Scientist: The target is bis(5'-nucleosyl)-tetraphosphatase (symmetrical) from Cetobacterium.

Target sequence: MDIDYLKNELKKVLSIKRYEHSIRVLETATNLASIYKANNSKVEIAAILHDYAKEMNNTEIRNICNIFFKEETKDYMNVDEILHSFAGVYFAKEKFKISDFEILNAIKYHTTGRKEMTLIEKIVYISDAIEPKRDYPHVEEIRKLALVNLDDAILFEANRKIEYLVKNGSIIHLNSVDMRNHLLMAKAK

Starting minibinder: MTYSELKKSGLSKKEIVKIIKKEAEEIVAELKAKGKKAPPSFQQAFLFMMGKWAGISQEEAKKYLQ

Here is the predicted structure of the unmutated complex.
């Protein structure tokens, strides 16, 4: 898979601002892949495509999810931020002919996380949260943790995101809770 | 230092790179002292941390590894 081809296709569907975010996520993820010895090619593809459906019409996203991911999305059909990740998997499979489940799962769970993430899933999840232009409180702490211990960085980000969702009265996907509890149990050992 | 603090500092690009090199050296040394089994190399830590300075691509950042 040619990364320049994917970049060009991404430009067709994203605003300049979202495209540049995706490029920064790609660069962050490849640095972490080098540090943690992950498969660079798979990390690159998942990172560049993670937000492919981000700016797609919400009705189209919901239709894709209802047809192809109904069981997984039925309880979240009004949470478009979550749904774009599943719609992104649809395009990765159908437009880009990607069949590698490590790549597809990294796209699918990049917003919510999940219990027992693979290394590639962890890298894409955290890279989306810490790419260089992110400027929310404590992001520098997460960046330092990502260099030192990937699971600690993910746990910190999970706590921050859950606190944000609670404060805003927003729905929390159960995958995020499962991810957080799994990481806490592993750390307690 | 945060990205925002570096951006507001008035420091030159060269001075910012020097700060990032020192931070990368310190983190790698700390991880080795703690017995981390496969710590990042200085080059890996430096390139990751150059992300703090927006507008420096990975390829551009590699030029400062001399």
């Amino acid at each position: 898979m040619d990364i320049d081809y994917l970049k060009n296709e991404l430009k067709k569907v994203l605003s300049i601002k979202r495209y540049e975010h995706s490029i920064r996520v790609l660069e962050t993820a490849t640095n972490l892949a080098s540090i943690y010895k992950a498969n660079n090619s798979k990390v690159e593809i998942a990172a560049i495509l993670h937000d492919y459906a981000k700016e797609m019409n919400n009705t189209e996203i919901r239709n894709i999810c209802n047809i192809f991911f109904k069981e997984e999305t039925k309880d979240y059909m009004n949470v478009d931020e979550i749904l774009h990740s599943f719609a992104g998997v649809y395009f990765a499979k159908e437009k880009f002919k990607i069949s590698d489940f490590e790549i597809l799962n990294a796209i699918k769970y990049h917003t919510t996380g999940r219990k027992e993430m693979t290394l590639i899933e962890k890298i894409v999840y955290i890279s989306d949260a810490i790419e260089p232009k992110r400027d929310y409180p404590h992001v520098e702490e997460i960046r330092k943790l990502a260099l030192v211990n990937l699971d600690d960085a993910i746990l910190f980000e999970a706590n921050r995101k859950i606190e944000y969702l609670v404060k805003n009265g927003s729905i929390i996907h159960l995958n995020s809770v499962d991810m957080r509890n799994h990481l806490l149990m592993a750390k307690a050992k | 230092m945060t990205y925002s603090e570096l951006k507001k500092s008035g420091l030159s690009k060269k001075e910012i790179v020097k700060i990032i090199k020192k931070e990368a050296e310190e983190i790698v040394a700390e991880l080795k002292a703690k017995g981390k089994k496969a710590p990042p190399s200085f080059q890996q830590a430096f390139l990751f941390m150059m992300g703090k300075w927006a507008g420096i691509s990975q390829e551009e950042a590699k030029k400062y590894l001399q």

All structures and binding effects here, however plausible, are computed rather than measured.

What happens in the first trial, with binder mutations Y3->F and Q44->Y?

Colleague: The pair is expected to reduce affinity, so the starting design remains our reference. In it, Y3's backbone hydrogen-bonds to target E140, while Q44 in helix 3 bonds to target S34 and rests against I35. The variant cannot be placed reliably, leaving the cause open.

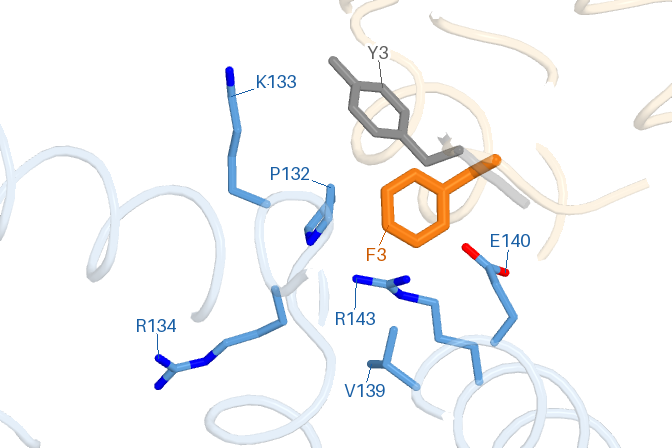
Y3->F overlaid on the earlier pose near target P132, E140 and R143, with the old side chain gray, the new one orange and target residues blue. Dashes in these pictures mark polar contacts in a single prediction; only those that persist from model to model count as bonds in the text.

Scientist: What about M1->I with Q44->F?

Colleague: This is expected to be a weaker binder, again with an uncertain placement. M1 only grazes target E140, so I suspect Q44->F: phenylalanine cannot reproduce glutamine's hydrogen bonds to target S34.

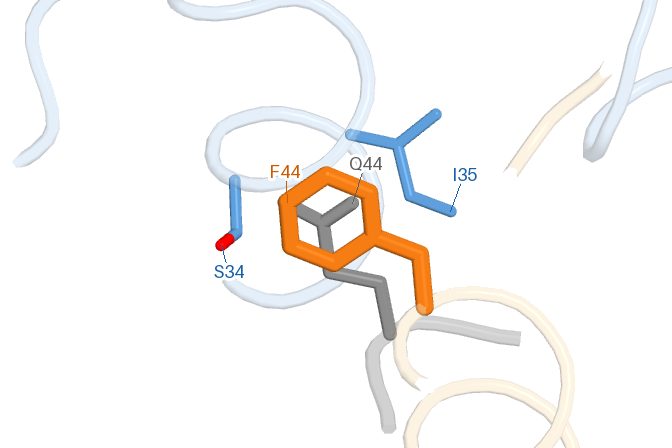
Q44->F beside target S34 and I35.

Scientist: And M49->L, K52->V and Q58->K together?

Colleague: They are computed to be strongly favorable, and all enter the new reference. In helix 3, L49 keeps methionine's contact with target L147. K52 only brushes target E140, whereas V52 nestles against target R143 with a backbone hydrogen bond, perhaps because a compact, uncharged residue fits better beside arginine. In helix 4, K58 trades glutamine's bond to target N31 for bonds to E27 and T30. Binder E23 also gains a salt bridge with target K144. No single mutation can take the credit.

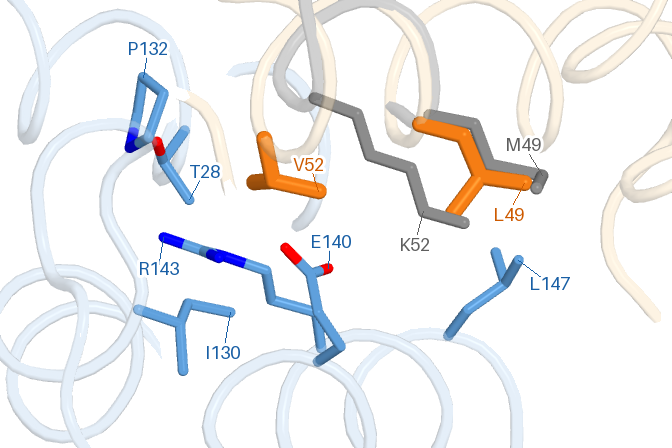
K52->V and M49->L with target I130, R143 and L147.

Scientist: How do Y3->Q and Q44->R fare?

Colleague: They are predicted to be harmful. In helix 1, Q3 replaces tyrosine's packing against target P132 and K133 with hydrogen bonds to P132 and E140. R44 preserves the bonds to target S34 but brings positive charge close to target K37, a plausible source of repulsion. Binder K58 also loses its bond to target T30.

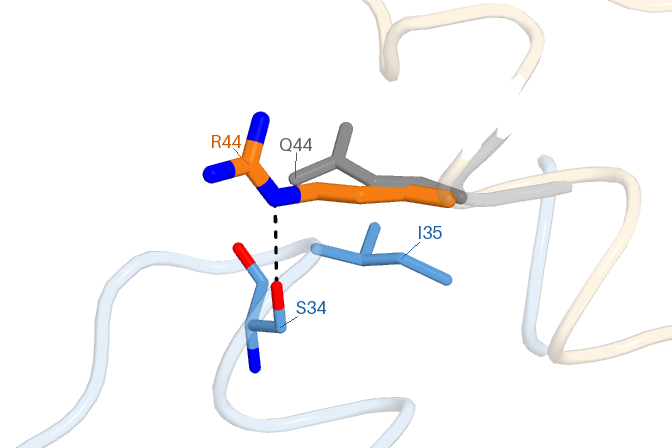
Q44->R next to target S34 and I35.

Scientist: Suppose we combine T2->K and Q44->L.

Colleague: Expect a much weaker binder, with no dependable model of the complex. The mutations replace T2, which lies against target E140, and remove the amide that bonds to target S34. Leucine might suit neighboring I35, but its side chain cannot hydrogen-bond.

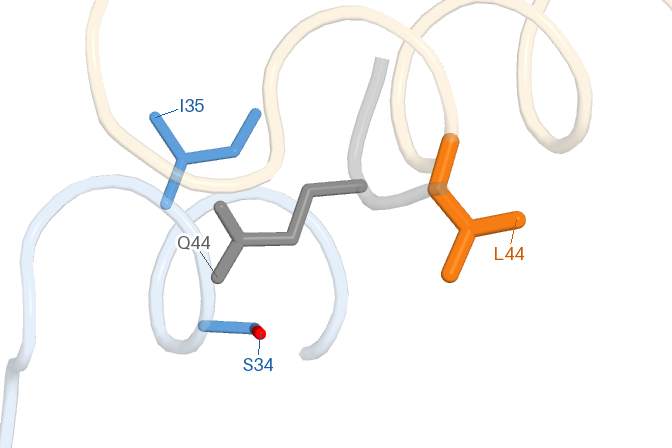
Q44->L alongside target S34 and I35.

Scientist: What do F48->Y, V52->Y and K58->N do?

Colleague: The combination is computed to be unfavorable. F48 sits among target N31, L32, I35, I130 and L147, a mostly hydrophobic pocket. Y48 bonds to target R143's backbone but loses I130. Y52 spreads toward target E131 and P132, giving up valine's backbone bond, and N58 swaps target T30 for N31. Binder T2 and S4 gain bonds to target E140, but the larger side chains may fit the central site less well.

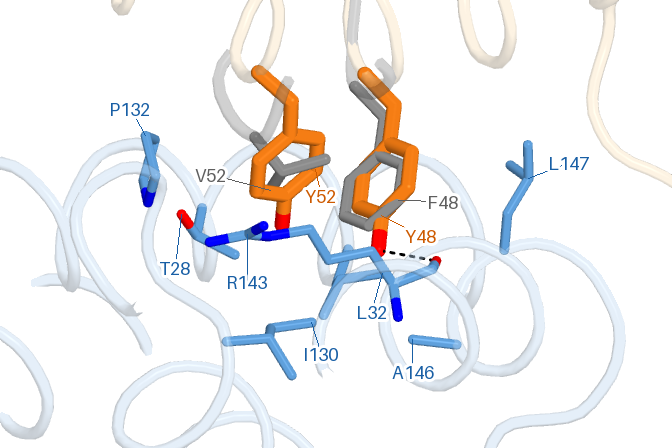
F48->Y and V52->Y among target L32, I130, R143 and L147.

Scientist: Next, I27->L, A38->E and L47->I?

Colleague: These are expected to reduce affinity. I27 in helix 2 rests against target L147, which leucine scarcely reaches, so side-chain shape may matter here. Loop residue E38 turns a marginal contact with target K37 into a salt bridge, evidently too little compensation. Binder position 47 still skims target N31, and K58's bond to target T30 disappears.

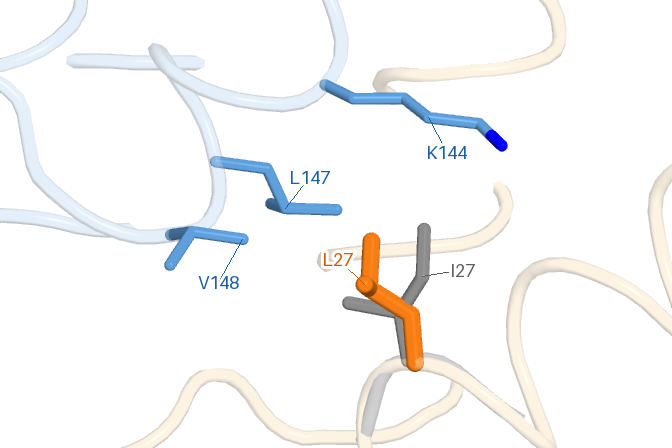
I27->L near target K144, L147 and V148.

Scientist: What comes of Y3->L with K58->N?

Colleague: The pair is predicted to be harmless but no improvement, so the reference stands. L3 exchanges packing against target P132 and K133 for a backbone bond to E140. N58 bonds to target E27 and N31 instead of E27 and T30. This tolerance hints that the tyrosines were the problem when N58 appeared earlier.

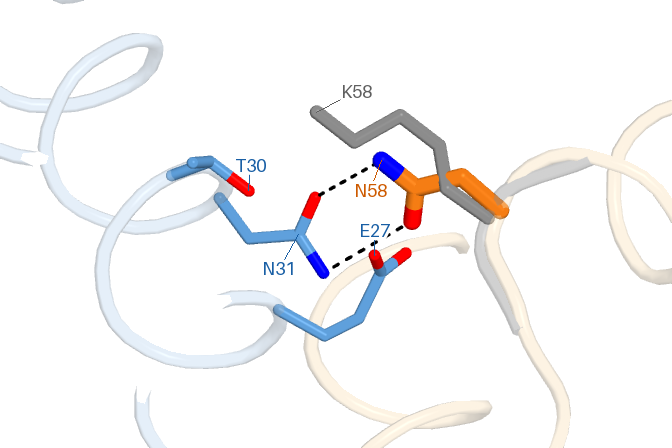
K58->N with target E27, T30 and N31.

Scientist: And E23->P with L31->H, both in helix 2?

Colleague: A large drop in affinity is expected. P23 loses the salt bridge to target K144, and proline tends to disrupt helices. The more polar H31 largely gives up leucine's contact with target V148. Binder P40 moves from target I35 to V148, while binder K36 and Q44 each lose hydrogen bonding, suggesting the disturbance spreads.

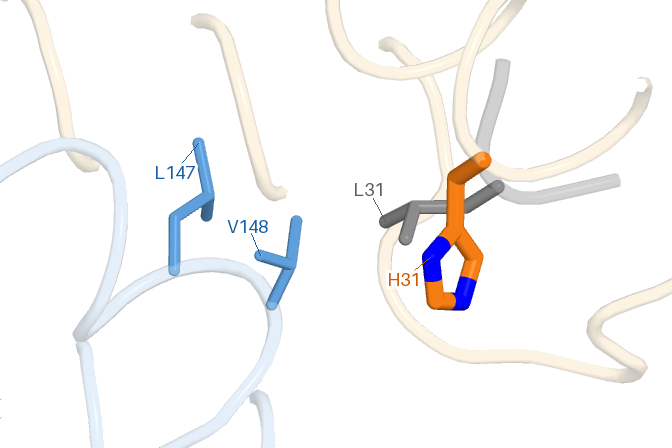
L31->H beside target L147 and V148.

Scientist: How about I27->M and W53->R?

Colleague: Predicted affinity is essentially unchanged, and neither is kept. Flexible, hydrophobic M27 retains target L147 and reaches K144. In helix 3, W53 bonds to target E140 and lies against it and R143; arginine substitutes a salt bridge to E140. Binder E23's bridge to target K144 is lost, so gains and losses may cancel.

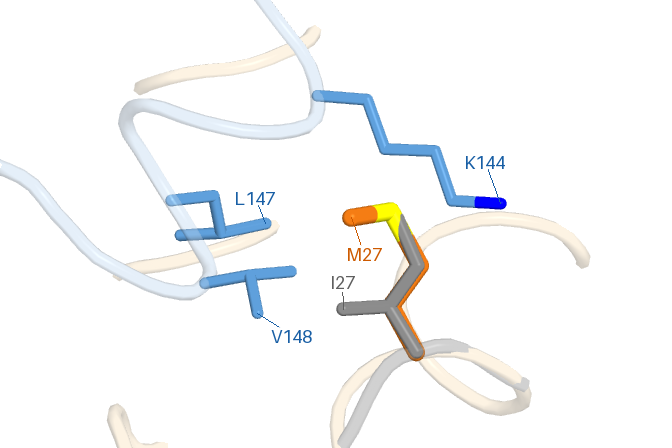
I27->M with target K144, L147 and V148.

Scientist: What does E23->L with L47->F give?

Colleague: It is computed to be neutral, leaving the reference in place. L23 abandons the bridge to target K144, and K58 loses target T30, so both interactions look dispensable. F47 turns a glancing contact with target N31 into a backbone bond, which needs no particular side chain.

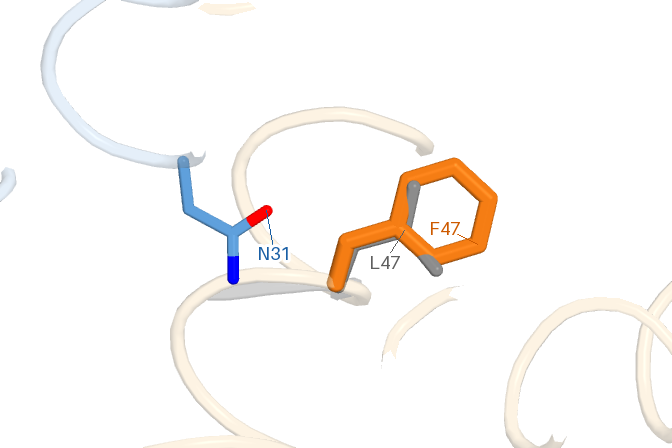
L47->F next to target N31.

Scientist: And L47->A with V52->A?

Colleague: That is predicted to be very harmful, though the contacts don't explain it. A47 makes a backbone bond to target N31, A52 keeps valine's interactions with target R143, and K58's lost bond to target T30 was tolerated before. Smaller side chains might leave gaps at the interface or inside the binder.

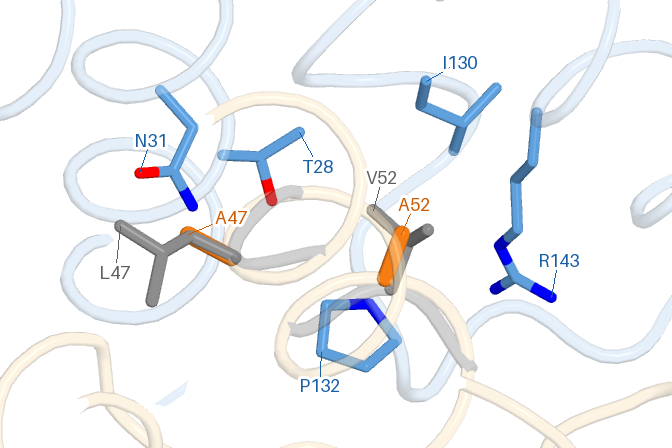
V52->A and L47->A near target N31, I130 and R143.

Scientist: What happens with V52->M, W53->G and K58->F?

Colleague: This variant is expected to be a far weaker binder. M52 reaches target T28, I130 and P132 but loses the backbone bond to R143. Binder F48 loses target N31 and I130, perhaps crowded by methionine. G53 gives up tryptophan's contacts and may loosen the helix, while F58 replaces hydrogen bonds with packing against target N31. New contacts from binder Y3 and S4 to target E140 don't offset this.

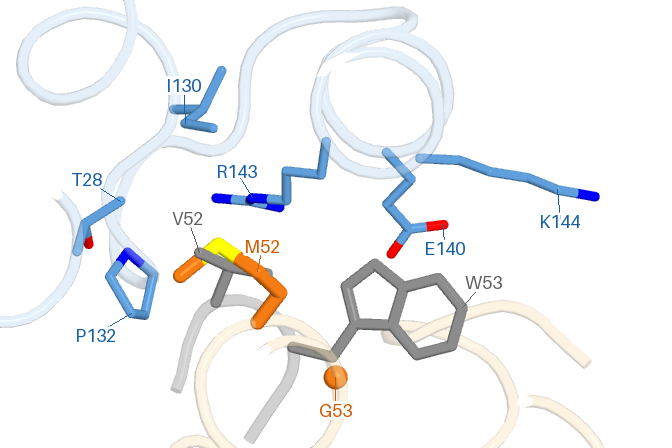
V52->M and W53->G among target T28, I130, E140 and R143.

Scientist: Consider L31->Y, F48->I and W53->Q.

Colleague: They are computed to be highly unfavorable, and no trustworthy pose emerges. They alter the contact with target V148, the ring in the hydrophobic pocket and the contact with target E140 and R143 at once. Isoleucine may underfill the pocket, but that is conjecture.

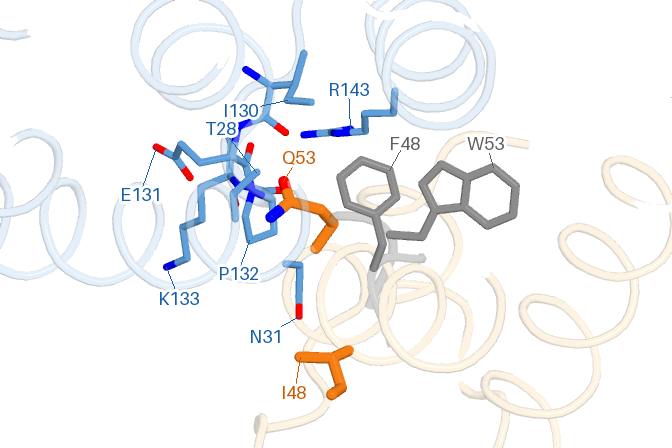
F48->I and W53->Q overlaid on the earlier pose, with target N31, I130 and R143.

Scientist: What about L49->I with W53->N?

Colleague: The pair is expected to enhance affinity, and both join the reference. I49 still sits against target L147. N53 keeps contact with target E140 and hydrogen-bonds to R143 instead of E140; a small amide can plausibly accept a bond from arginine without crowding it. Binder Y3 and S4 gain contacts with target E140, while E23's salt bridge goes. The mutations' separate contributions are unknown.

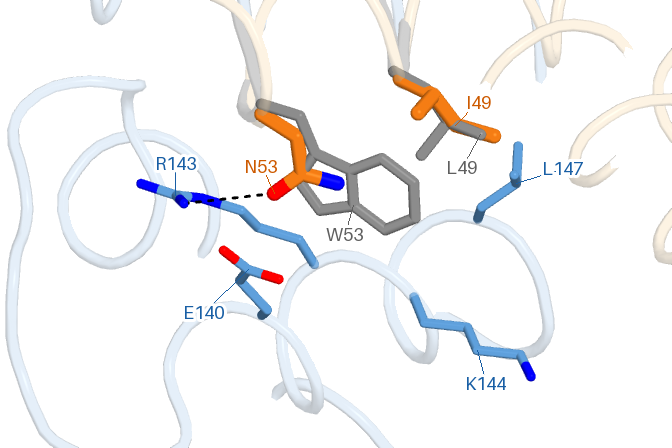
W53->N and L49->I with target E140, R143 and L147.

Scientist: From there, K36->Y and N53->T?

Colleague: They are predicted to be severely harmful. Loop residue Y36 leans on target V148 but lacks lysine's bond to its backbone. T53 bonds to target E140 rather than R143, perhaps lacking asparagine's reach. Binder Y3 and S4 lose contacts with target E140, as does binder I27 with target K144.

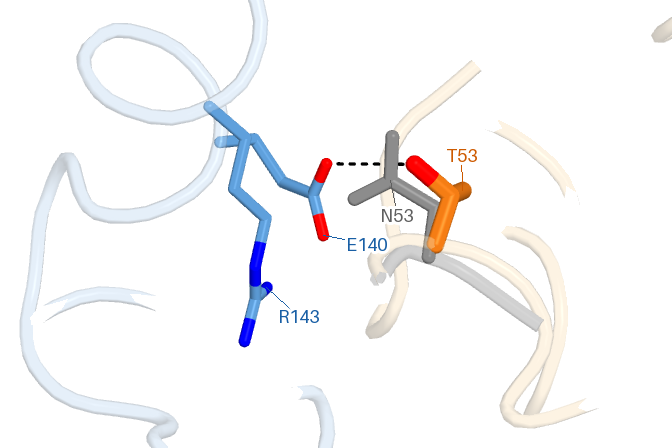
N53->T beside target E140 and R143.

Scientist: And N53->T paired with Q44->L?

Colleague: Affinity is expected to fall sharply. L44 loses glutamine's hold on target S34 and I35, and T53 only grazes target P132 and R143. The binder shifts: its P39 meets target I35, but its I27 leaves target K144 and L147. Losing polar anchors toward both ends of helix 3 may let it slide.

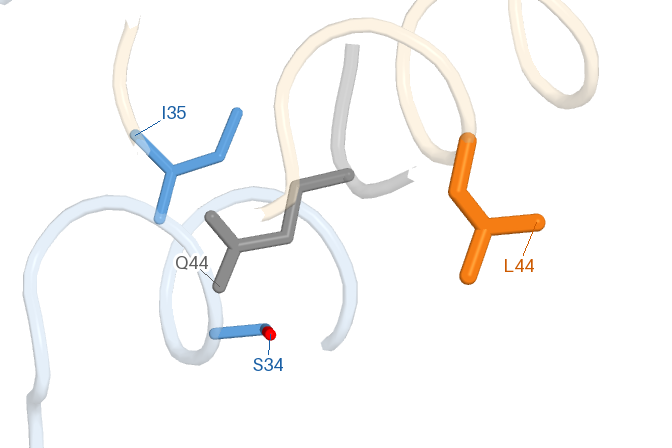
Q44->L near target S34 and I35.

Scientist: What of P40->N, N53->G and G55->D?

Colleague: These are computed to be strongly unfavorable. Polar N40 surrenders proline's loop contacts with target I35 and L147, and G53 loses target E140 and R143, just brushing R24. Position 55, formerly skimming target P132, forms a salt bridge with K133. But the binder shifts, and Q44 loses its bond to target S34's backbone. The new bridge apparently cannot replace the original fit.

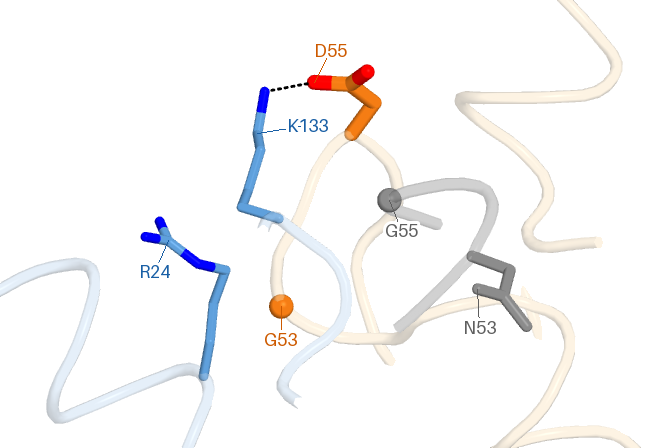
N53->G and G55->D near target R24 and K133, with the old binder overlaid on the new pose.

Scientist: Which design comes out best overall?

Colleague: The one carrying M49->I, K52->V, W53->N and Q58->K. It is expected to be a much stronger binder than the start, with a confidently modelled interface.

Final sequence: MTYSELKKSGLSKKEIVKIIKKEAEEIVAELKAKGKKAPPSFQQAFLFIMGVNAGISKEEAKKYLQ

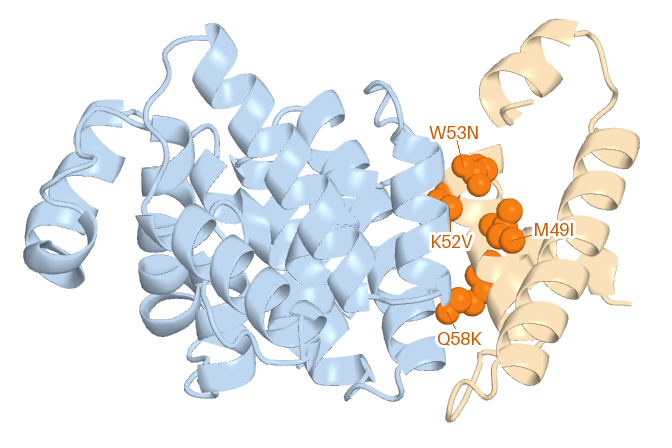
The final complex, with the target pale blue, the binder pale orange and side chains that differ from the start as orange spheres.

Scientist: So what does this target want from a binder?

Colleague: The predictions favor hydrophobic cover for target I35, I130, L147 and V148. Binder F48 fills the central pocket, supported by I27, L31, P40, A45 and an aliphatic residue at 49. Medium-sized valine suits binder position 52, against target T28 and R143.

Around that core they favor polar anchors: binder Q44 to target S34, N53 to target R143, K36 to target V148's backbone, and the backbones of Y3 and S4 to target E140. Binder positions 3, 23 and 58 appear more forgiving.

They disfavor replacing binder Q44 or F48, bulky or tiny residues at 52, glycine or threonine at 53, proline in helix 2, and trading hydrophobic fit for peripheral salt bridges. Since every trial combines mutations, each of these preferences is an inference.